# Reading a nanobody interface on a phosphoglycerate mutase family protein

The target is a phosphoglycerate mutase family protein from the Peronosporaceae, possibly a single domain of it. The site spans two helical stretches, a short strand and neighboring loops. The binder is a nanobody, numbered sequentially along its chain, as is the target. Every structure and outcome here is a computer prediction, and nothing has been measured in the laboratory.

Target sequence: MAPHRQHSSQFQLQLDLINDSENKPRTIAQQLPPLSDGCSRLYLCRHGQTDYNMQRKLQGRGVNMPLNAEGVEQAKYLAKAMKDVPLSAIYSSSLKRAFQTADTVAQLHPKIEVQPFQEVEEMNFGQLEGHSMEMHEDQIHTMFKRWKQGEHNAAWPGGESPIDVVKRGVKKITELVSNTPPKEQVLMVTHGRFNKIVLAQMLHGELTHMTEIDQNNTCVNVIDFDHTTQTYRAMALNNMNHLPGPPSV

Starting nanobody: QVQLQESGGGLVQAGGSLRLSCAASGSILVGYNMGWYRQAPGKEREFVAGITLLGITNYADSVKGRFTISRDNDTVYLQMNSLKPEDTAVYYCAAIAPSRGWKVEDVNYWGQGTQVTVSS

Predicted structure:
């Protein structure tokens, strides 16, 4: 039985679009409905890859690694995809990996300087910062289990909880977006755990499923803010269409 | 899992005032839009007042000018002035995700309610 025959035709068409030449990449704006009247659009991104990502080391608020070579290339693909979006502002976390990613985009928007904010930095993993995940595997598993069970005030020793991230991040994002005039669009580059937490809170109002929100390096989440209702709507989550196919491995 | 607890209800004469409070365990309110709703005997629950996480307020027409909603990080308040017998109801605190509106079906979490009775 071939239940995906219709999807096979659409799948091949999408493969052809993904395999388009780098000389004419698809922009994320071409994949989205037009911005509605009374709305502002936020492109919420995760920074490019660092060596700590490759080494599976905990990389939170207390670690300030730069992009690695792959991360620099990812940021260039993001910048190319955002080149023709009429951005009015570019924001980032103050951490180097996020700022470098945002600055790469800003190079193709010459009238815009990146504005960094500490309020949108990654979760602080406290005593676990810079250590391999394998070193703390049981402690990490236990903490994720507690969060999945609703214990969202549970914090890493010397670090933050999901609620701590909500308190600083959701407020800052909403302040910036609500002060963005309708029909304008802004970019913000942040972090993986941060985005999972704030997207869960903003879109669903509960955090028990935050780990189910994938956030790949340089992914783009597109969130519209309706100034009339003061509410958010997700238009895309974890969009990776700017990147070439999987790496040759 | 947000647990909301209202307080400040009671019996008051028409023309009087009451102040309702709503607290959440764990100081989570900062991430929600917050509202007050009420349900009179034999009637459906209805929106009374709302306040966004940025402090932007919205009121049902029946209470505009008489009721004021406010919030801090841990508590939401409803100041009710010039109370009328038709304001008699159980008042419910509500937490609403920022992506949702103010309809009853949009509410993520409800409080247990506090009785307000306005006598003529």
């Amino acid at each position: 039985m071939a239940p995906h025959r219709q999807h096979s035709s659409q799948f091949q068409l999408q493969l052809d679009l993904i395999n388009d030449s780098e000389n004419k990449p698809r922009t994320i704006a071409q994949q989205l409905p037009p911005l509605s009247d009374g709305c502002s659009r936020l492109y919420l991104c995760r920074h490019g890859q660092t060596d700590y990502n490759m080494q599976r080391k905990l990389q939170g608020r207390g670690v300030n690694m730069p992009l690695n070579a792959e991360g620099v290339e990812q940021a260039k693909y993001l910048a190319k995809a955002m080149k023709d979006v009429p951005l009015s502002a570019i924001y980032s976390s103050s951490l180097k990996r996020a700022f470098q990613t945002a600055d790469t985009v800003a190079q193709l928007h010459p009238k815009i300087e990146v504005q960094p904010f500490q309020e949108v930095e990654e979760m602080n993993f406290g005593q676990l910062e810079g250590h391999s995940m394998e070193m703390h595997e049981d402690q990490i598993h236990t903490m994720f289990k507690r969060w999945k069970q609703g214990e969202h005030n549970a914090a890493w020793p010397g670090g933050e909880s999901p609620i701590d991230v909500v308190k600083r991040g959701v407020k800052k994002i909403t302040e910036l977006v609500s002060n963005t005039p309708p029909k304008e669009q802004v970019l913000m580059v942040t972090h993986g755990r941060f985005n999972k937490i704030v997207l869960a809170q903003m879109l669903h109002g509960e955090l028990t499923h935050m780990t189910e929100i994938d956030q790949n390096n340089t992914c783009v989440n597109v969130i519209d803010f309706d100034h009339t209702t003061q509410t958010y709507r997700a238009m895309a989550l974890n969009n990776m269409n700017h990147l070439p196919g999987p790496p040759s491995v | 899992q947000v647990q909301l607890q209202e307080s400040g209800g009671g019996l008051v004469q028409a023309g009087g005032s009451l102040r309702l409070s709503c607290a959440a365990s764990g100081s989570i309110l900062v991430g929600y839009n917050m509202g007050w709703y009420r349900q009179a005997p034999g009637k459906e629950r209805e929106f009374v007042a709302g306040i966004t996480l940025l402090g932007i307020t919205n009121y049902a027409d029946s209470v505009k000018g008489r009721f004021t909603i406010s919030r801090d990080n841990d508590t939401v308040y409803l100041q009710m002035n010039s109370l009328k017998p038709e304001d008699t109801a159980v008042y419910y605190c509500a937490a609403i995700a920022p992506s949702r509106g103010w309809k009853v079906e949009d509410v993520n979490y409800w409080g247990q309610g506090t009785q307000v009775t306005v006598s003529s």

At the start, the binder's CDR1 lies against target I163 and K167 and hydrogen-bonds to N153, Q201 and G205. CDR2 covers target V170, T174, E175 and Q230, while CDR3 meets M202, L203, H204 and Y232. Each variant changes the binder and is compared with the template, the best design so far.

## G31M and Y109G

What happens when G31M in CDR1 is paired with Y109G in CDR3? The variant ranks lower, and the template stays. The backbone of G31 hydrogen-bonds to target Q201, while Y109 only grazes target G205 and E206. The variant cannot be placed reliably, and either change could be responsible.

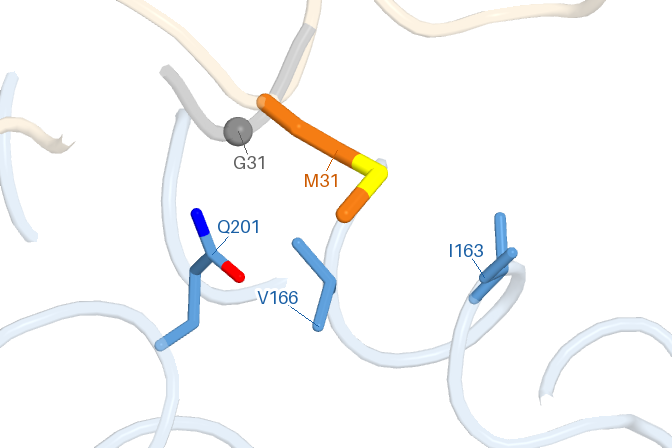
G31M near target I163, V166 and Q201, with the old side chain gray, the new one orange and target residues blue. Dashes in these pictures mark polar contacts in a single prediction; only those that persist from model to model count as bonds in the text.

## G31D

How does a short acidic side chain fare alone at position 31? G31D is predicted to impair binding and is dropped. The binding geometry becomes uncertain. Although target K167 is nearby, aspartate may lack room where the glycine backbone approaches target Q201.

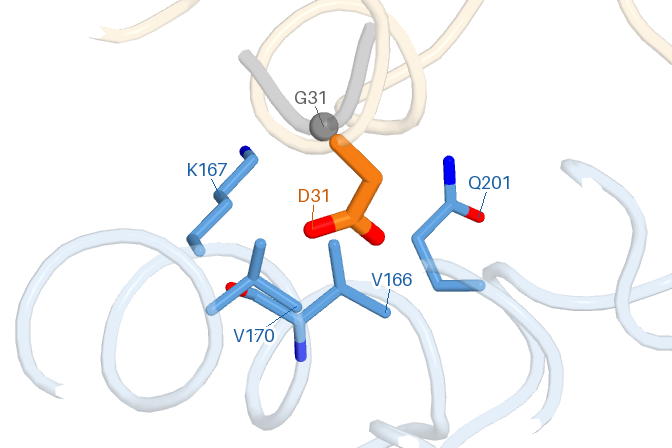
G31D laid onto the template's pose, with target V166, K167, V170 and Q201.

## G31S

And what of G31S, smaller and uncharged? Predicted binding is weaker, again with no dependable arrangement, so glycine stays. The three substitutions together suggest that this spot needs either glycine's lack of a side chain or its unusual backbone freedom.

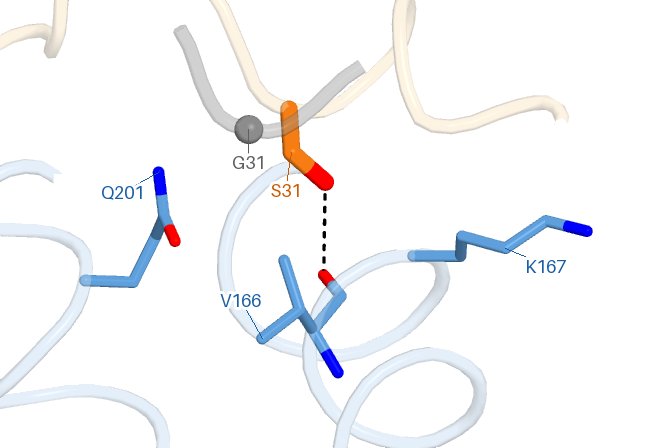
G31S beside target V166, K167 and Q201.

## I56K

What does I56K do in CDR2? It ranks far higher and becomes the template. Isoleucine rests against target Q230, and lysine keeps that contact while reaching T228. Elsewhere, binder T52 gains a hydrogen bond to target Q230, binder I28 meets V166, and binder L54 trades E175 for S178. A flexible side chain with a polar tip plausibly suits this polar edge better than a branched hydrocarbon.

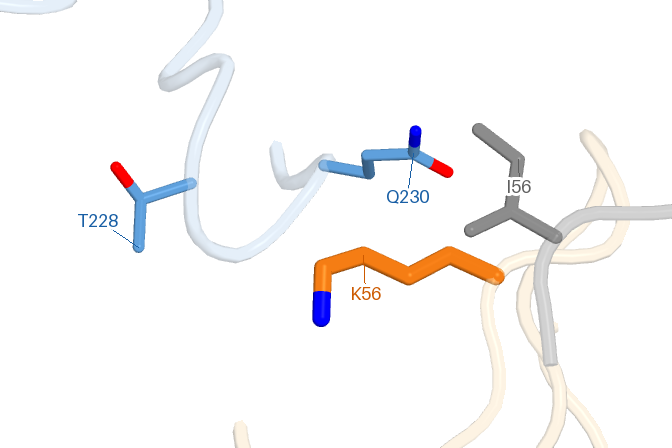
I56K with target T228 and Q230.

## V30I

Does the extra carbon of V30I matter in CDR1? The rank is essentially unchanged, and valine stays. Valine touches target K167, and isoleucine extends to K171 as well, since lysine stems offer nonpolar surface. However, binder I28 loses target V166, which may offset the addition.

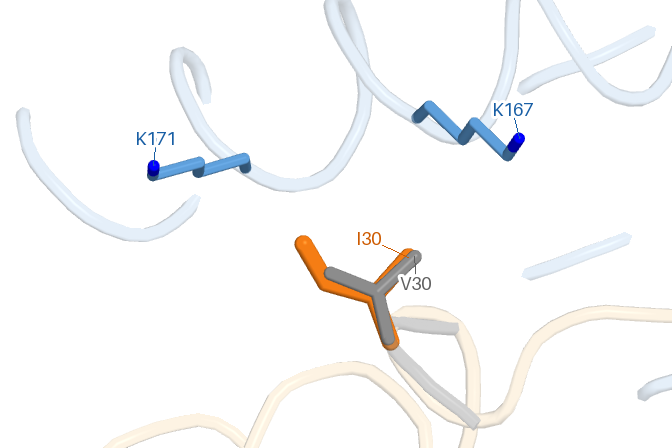
V30I with target K167 and K171.

## V104I

What about the same substitution in CDR3, V104I? It is computed to be neutral and is not kept. Neither side chain makes lasting contact with the target, so the added carbon probably has nothing to act on.

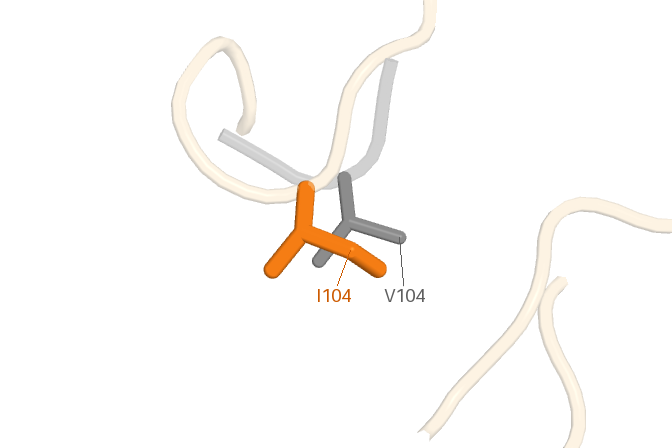
V104I, with no target residue close enough to be drawn.

## V30W, P98L and G101L

How does the binder respond to V30W in CDR1 with P98L and G101L in CDR3? The combination is predicted to stabilize the complex and becomes the template. W30 spans target K167 and K171. L98 preserves proline's contacts with target M202 and Y232, including the backbone hydrogen bond to Y232. L101 reaches target T229, where glycine had no regular partner. Binder I28 and L54 lose target V166 and S178, respectively. Added nonpolar contact may explain the gain, but no single change can claim it.

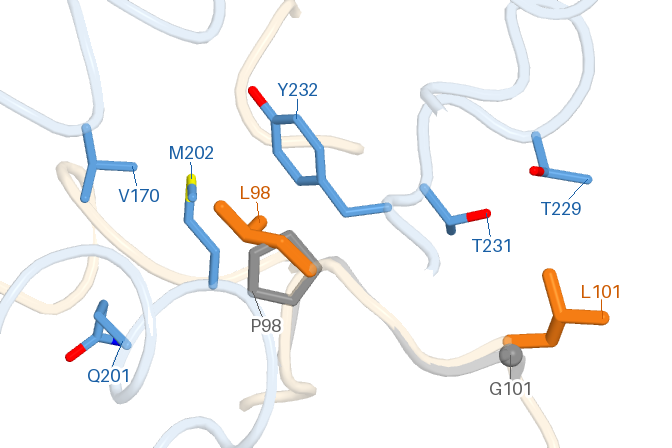
P98L and G101L with target residues including M202, T229 and Y232.

## K56R and L98F

What follows from enlarging two side chains with K56R and L98F? Predicted binding is much weaker, and both are discarded. In the template, K56 meets target Q230, and L98 nestles against target M202 and Y232. The variant has no trustworthy placement. A rigid ring might crowd the backbone pairing at Y232, although arginine could also contribute.

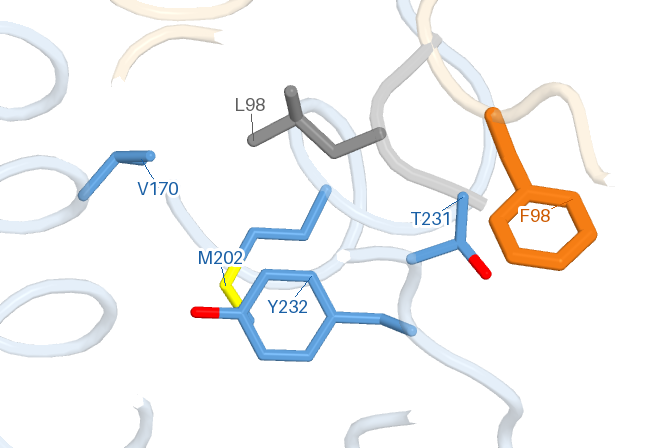
L98F laid onto the template's pose, with target V170, M202, T231 and Y232.

## W30I, Y32M and K56I

Where do W30I, Y32M and K56I together lead? The variant ranks far lower and is set aside. Its position on the target is unresolved. It removes Y32, which lies against target Q201 and G205 and hydrogen-bonds to the G205 backbone, and methionine has no hydroxyl to offer. It also reverses the favorable lysine change beside target Q230. Both are likelier causes than the loss of W30 over target K167 and K171, since isoleucine has already covered those residues.

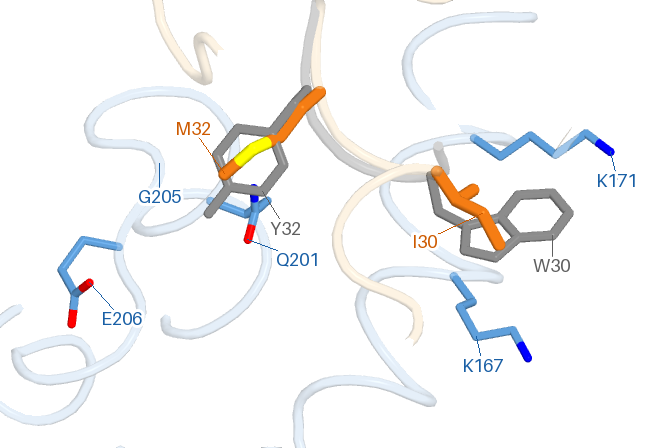
W30I and Y32M laid onto the template's pose, with target K167, K171, Q201, G205 and E206.

## L54R and S99I

What is the effect of L54R in CDR2 with S99I in CDR3? The pair is computed to be strongly unfavorable and is not adopted. L54 sits against target T174 and Q230, while S99 hydrogen-bonds to the backbones of target M202 and L203. No credible binding mode emerges. Isoleucine lacks serine's hydroxyl and may crowd that backbone, and arginine brings charge and length to a leucine's place.

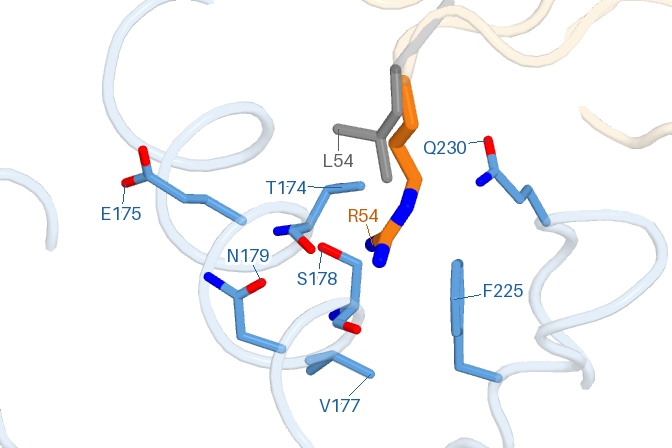
L54R laid onto the template's pose, with target residues including T174, E175, S178 and Q230.

## L98A and R100G

What if CDR3 is trimmed by L98A and R100G? This is predicted to destabilize the complex greatly, so the template stands. A98 still touches target M202 and Y232 and makes backbone hydrogen bonds to both. R100 merely brushes target H204 and T231, and glycine brushes only T231. Binder L53 loses target T174. These shifts hardly explain so large a fall, though alanine may fill the space poorly or glycine may loosen the loop.

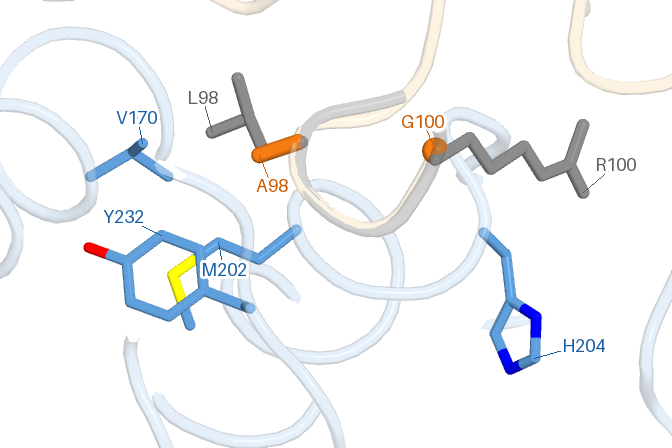
L98A and R100G with target V170, M202, H204 and Y232.

## T52I and L54F

How do T52I and L54F play out in CDR2? The variant ranks much lower and is dropped. I52 still touches target Q230 but cannot make threonine's hydrogen bond to it. F54 leaves Q230 and spreads over target K171, T174 and E175. Wider coverage does not ensure a better fit, and the lost hydrogen bond is one plausible cost.

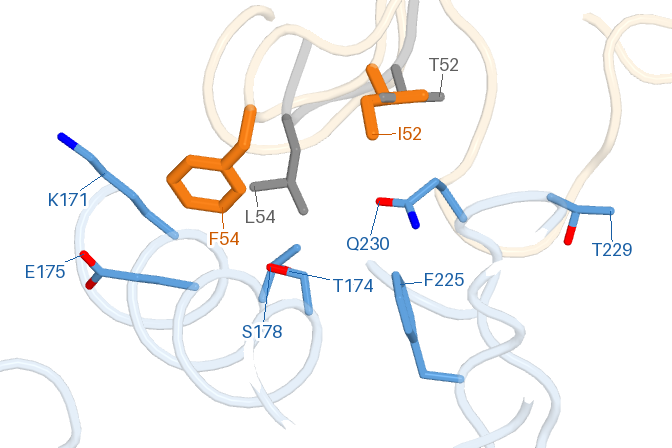
T52I and L54F with target residues including K171, T174, E175 and Q230.

## Y32R, T52Y and L54H

What comes of combining Y32R, T52Y and L54H? Predicted binding is far weaker, and none is retained. The changes replace the binder's hydrogen-bond partners for target G205 and Q230, along with the leucine against T174. With no settled structure for the complex, their effects cannot be separated.

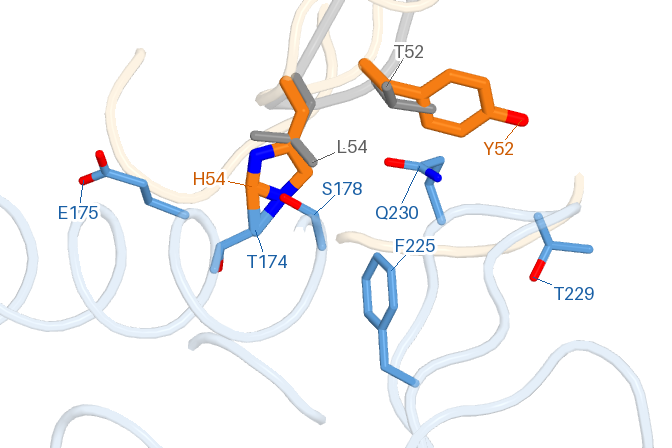
T52Y and L54H with target residues including T174, E175, T229 and Q230.

## W30I and L54M

What do W30I and L54M do together? They are predicted to improve binding, and both enter the template. I30 keeps tryptophan's contacts with target K167 and K171, and binder I28 gains K167. M54 holds target T174 while exchanging Q230 for E175. Flexible, unbranched methionine may follow the helix surface better, though the gain belongs to the pair.

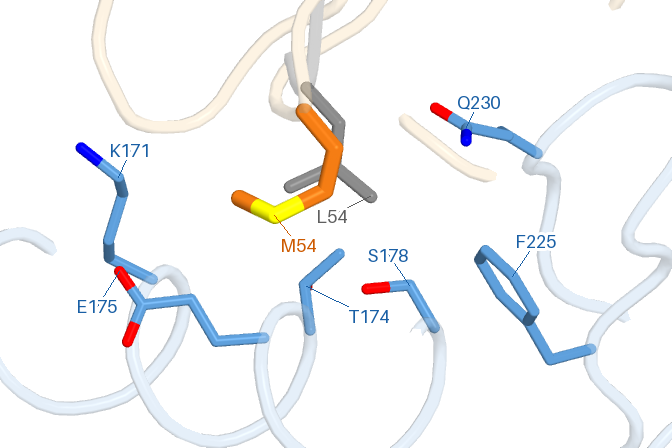
L54M with target residues including K171, T174, E175 and Q230.

## G26N, G55Y and K56Q

How does the design take G26N in CDR1 with G55Y and K56Q in CDR2? It ranks about level with the template, which stays. N26 loses glycine's backbone hydrogen bond to target N153, and Y55, like glycine, only skims target Q230. Q56 keeps contact with Q230 and hydrogen-bonds to the target's T228 backbone. Gains and losses may cancel, but a positive charge at 56 appears dispensable here.

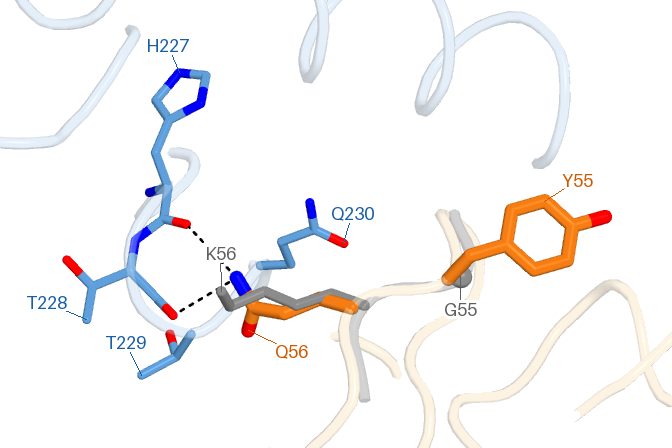
G55Y and K56Q with target H227, T228, T229 and Q230.

## G31S and R100I

What happens with G31S alongside R100I? The pair is predicted to impair binding severely and is not kept. The complex cannot be modelled with assurance. Serine again replaces the glycine bonded to target Q201, a change already unfavorable alone. R100 has only marginal contact with target H204 and T231, so its share is unclear.

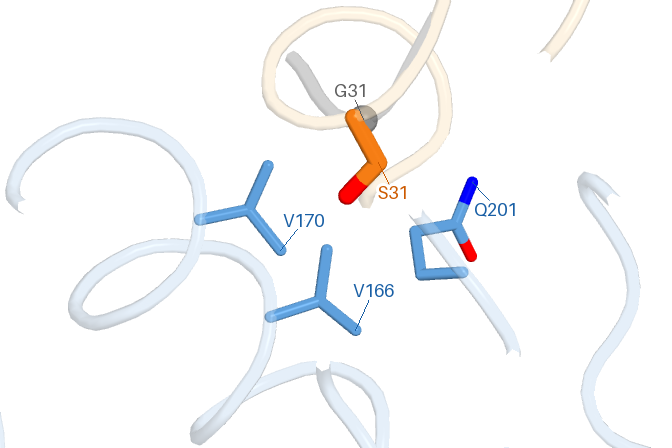
G31S laid onto the template's pose, with target V166, V170 and Q201.

## What this target wants from a binder

The best design carries V30I, L54M, I56K, P98L and G101L. It ranks far higher than the start, and its interface is predicted with confidence.

Final nanobody: QVQLQESGGGLVQAGGSLRLSCAASGSILIGYNMGWYRQAPGKEREFVAGITLMGKTNYADSVKGRFTISRDNDTVYLQMNSLKPEDTAVYYCAAIALSRLWKVEDVNYWGQGTQVTVSS

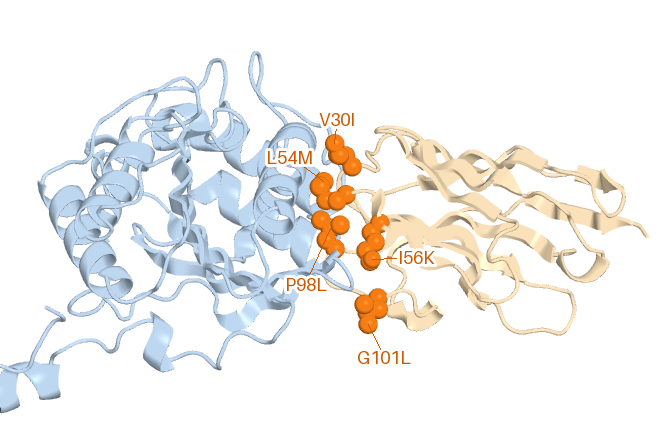
The final complex, with the target pale blue, the binder pale orange and side chains that differ from the start as orange spheres.

In CDR1, the predictions favor nonpolar side chains at 28 and 30 along the target helix from I163 to K171, glycine at 31 against Q201, and tyrosine at 32 bonded to G205.

In CDR2, they favor threonine at 52 for target Q230, and leucine at 53 and methionine at 54 over T174. Position 56 appears to suit a flexible, polar-tipped residue near target T228 and Q230. Lysine there is the only change computed to help on its own, and glutamine may also serve.

In CDR3, they favor leucine at 98 against target M202 and Y232, serine at 99 bonded to the M202 and L203 backbones, and leucine at 101 beside T229. Binder A97 and N108 hold target H204 in both the starting and final designs.

The clearest thing the predictions say to avoid is a side chain at 31. They also disfavor replacing Y32, T52, S99 or R100, putting arginine or a ring at 54, and using alanine or phenylalanine at 98, although those warnings all come from combined changes.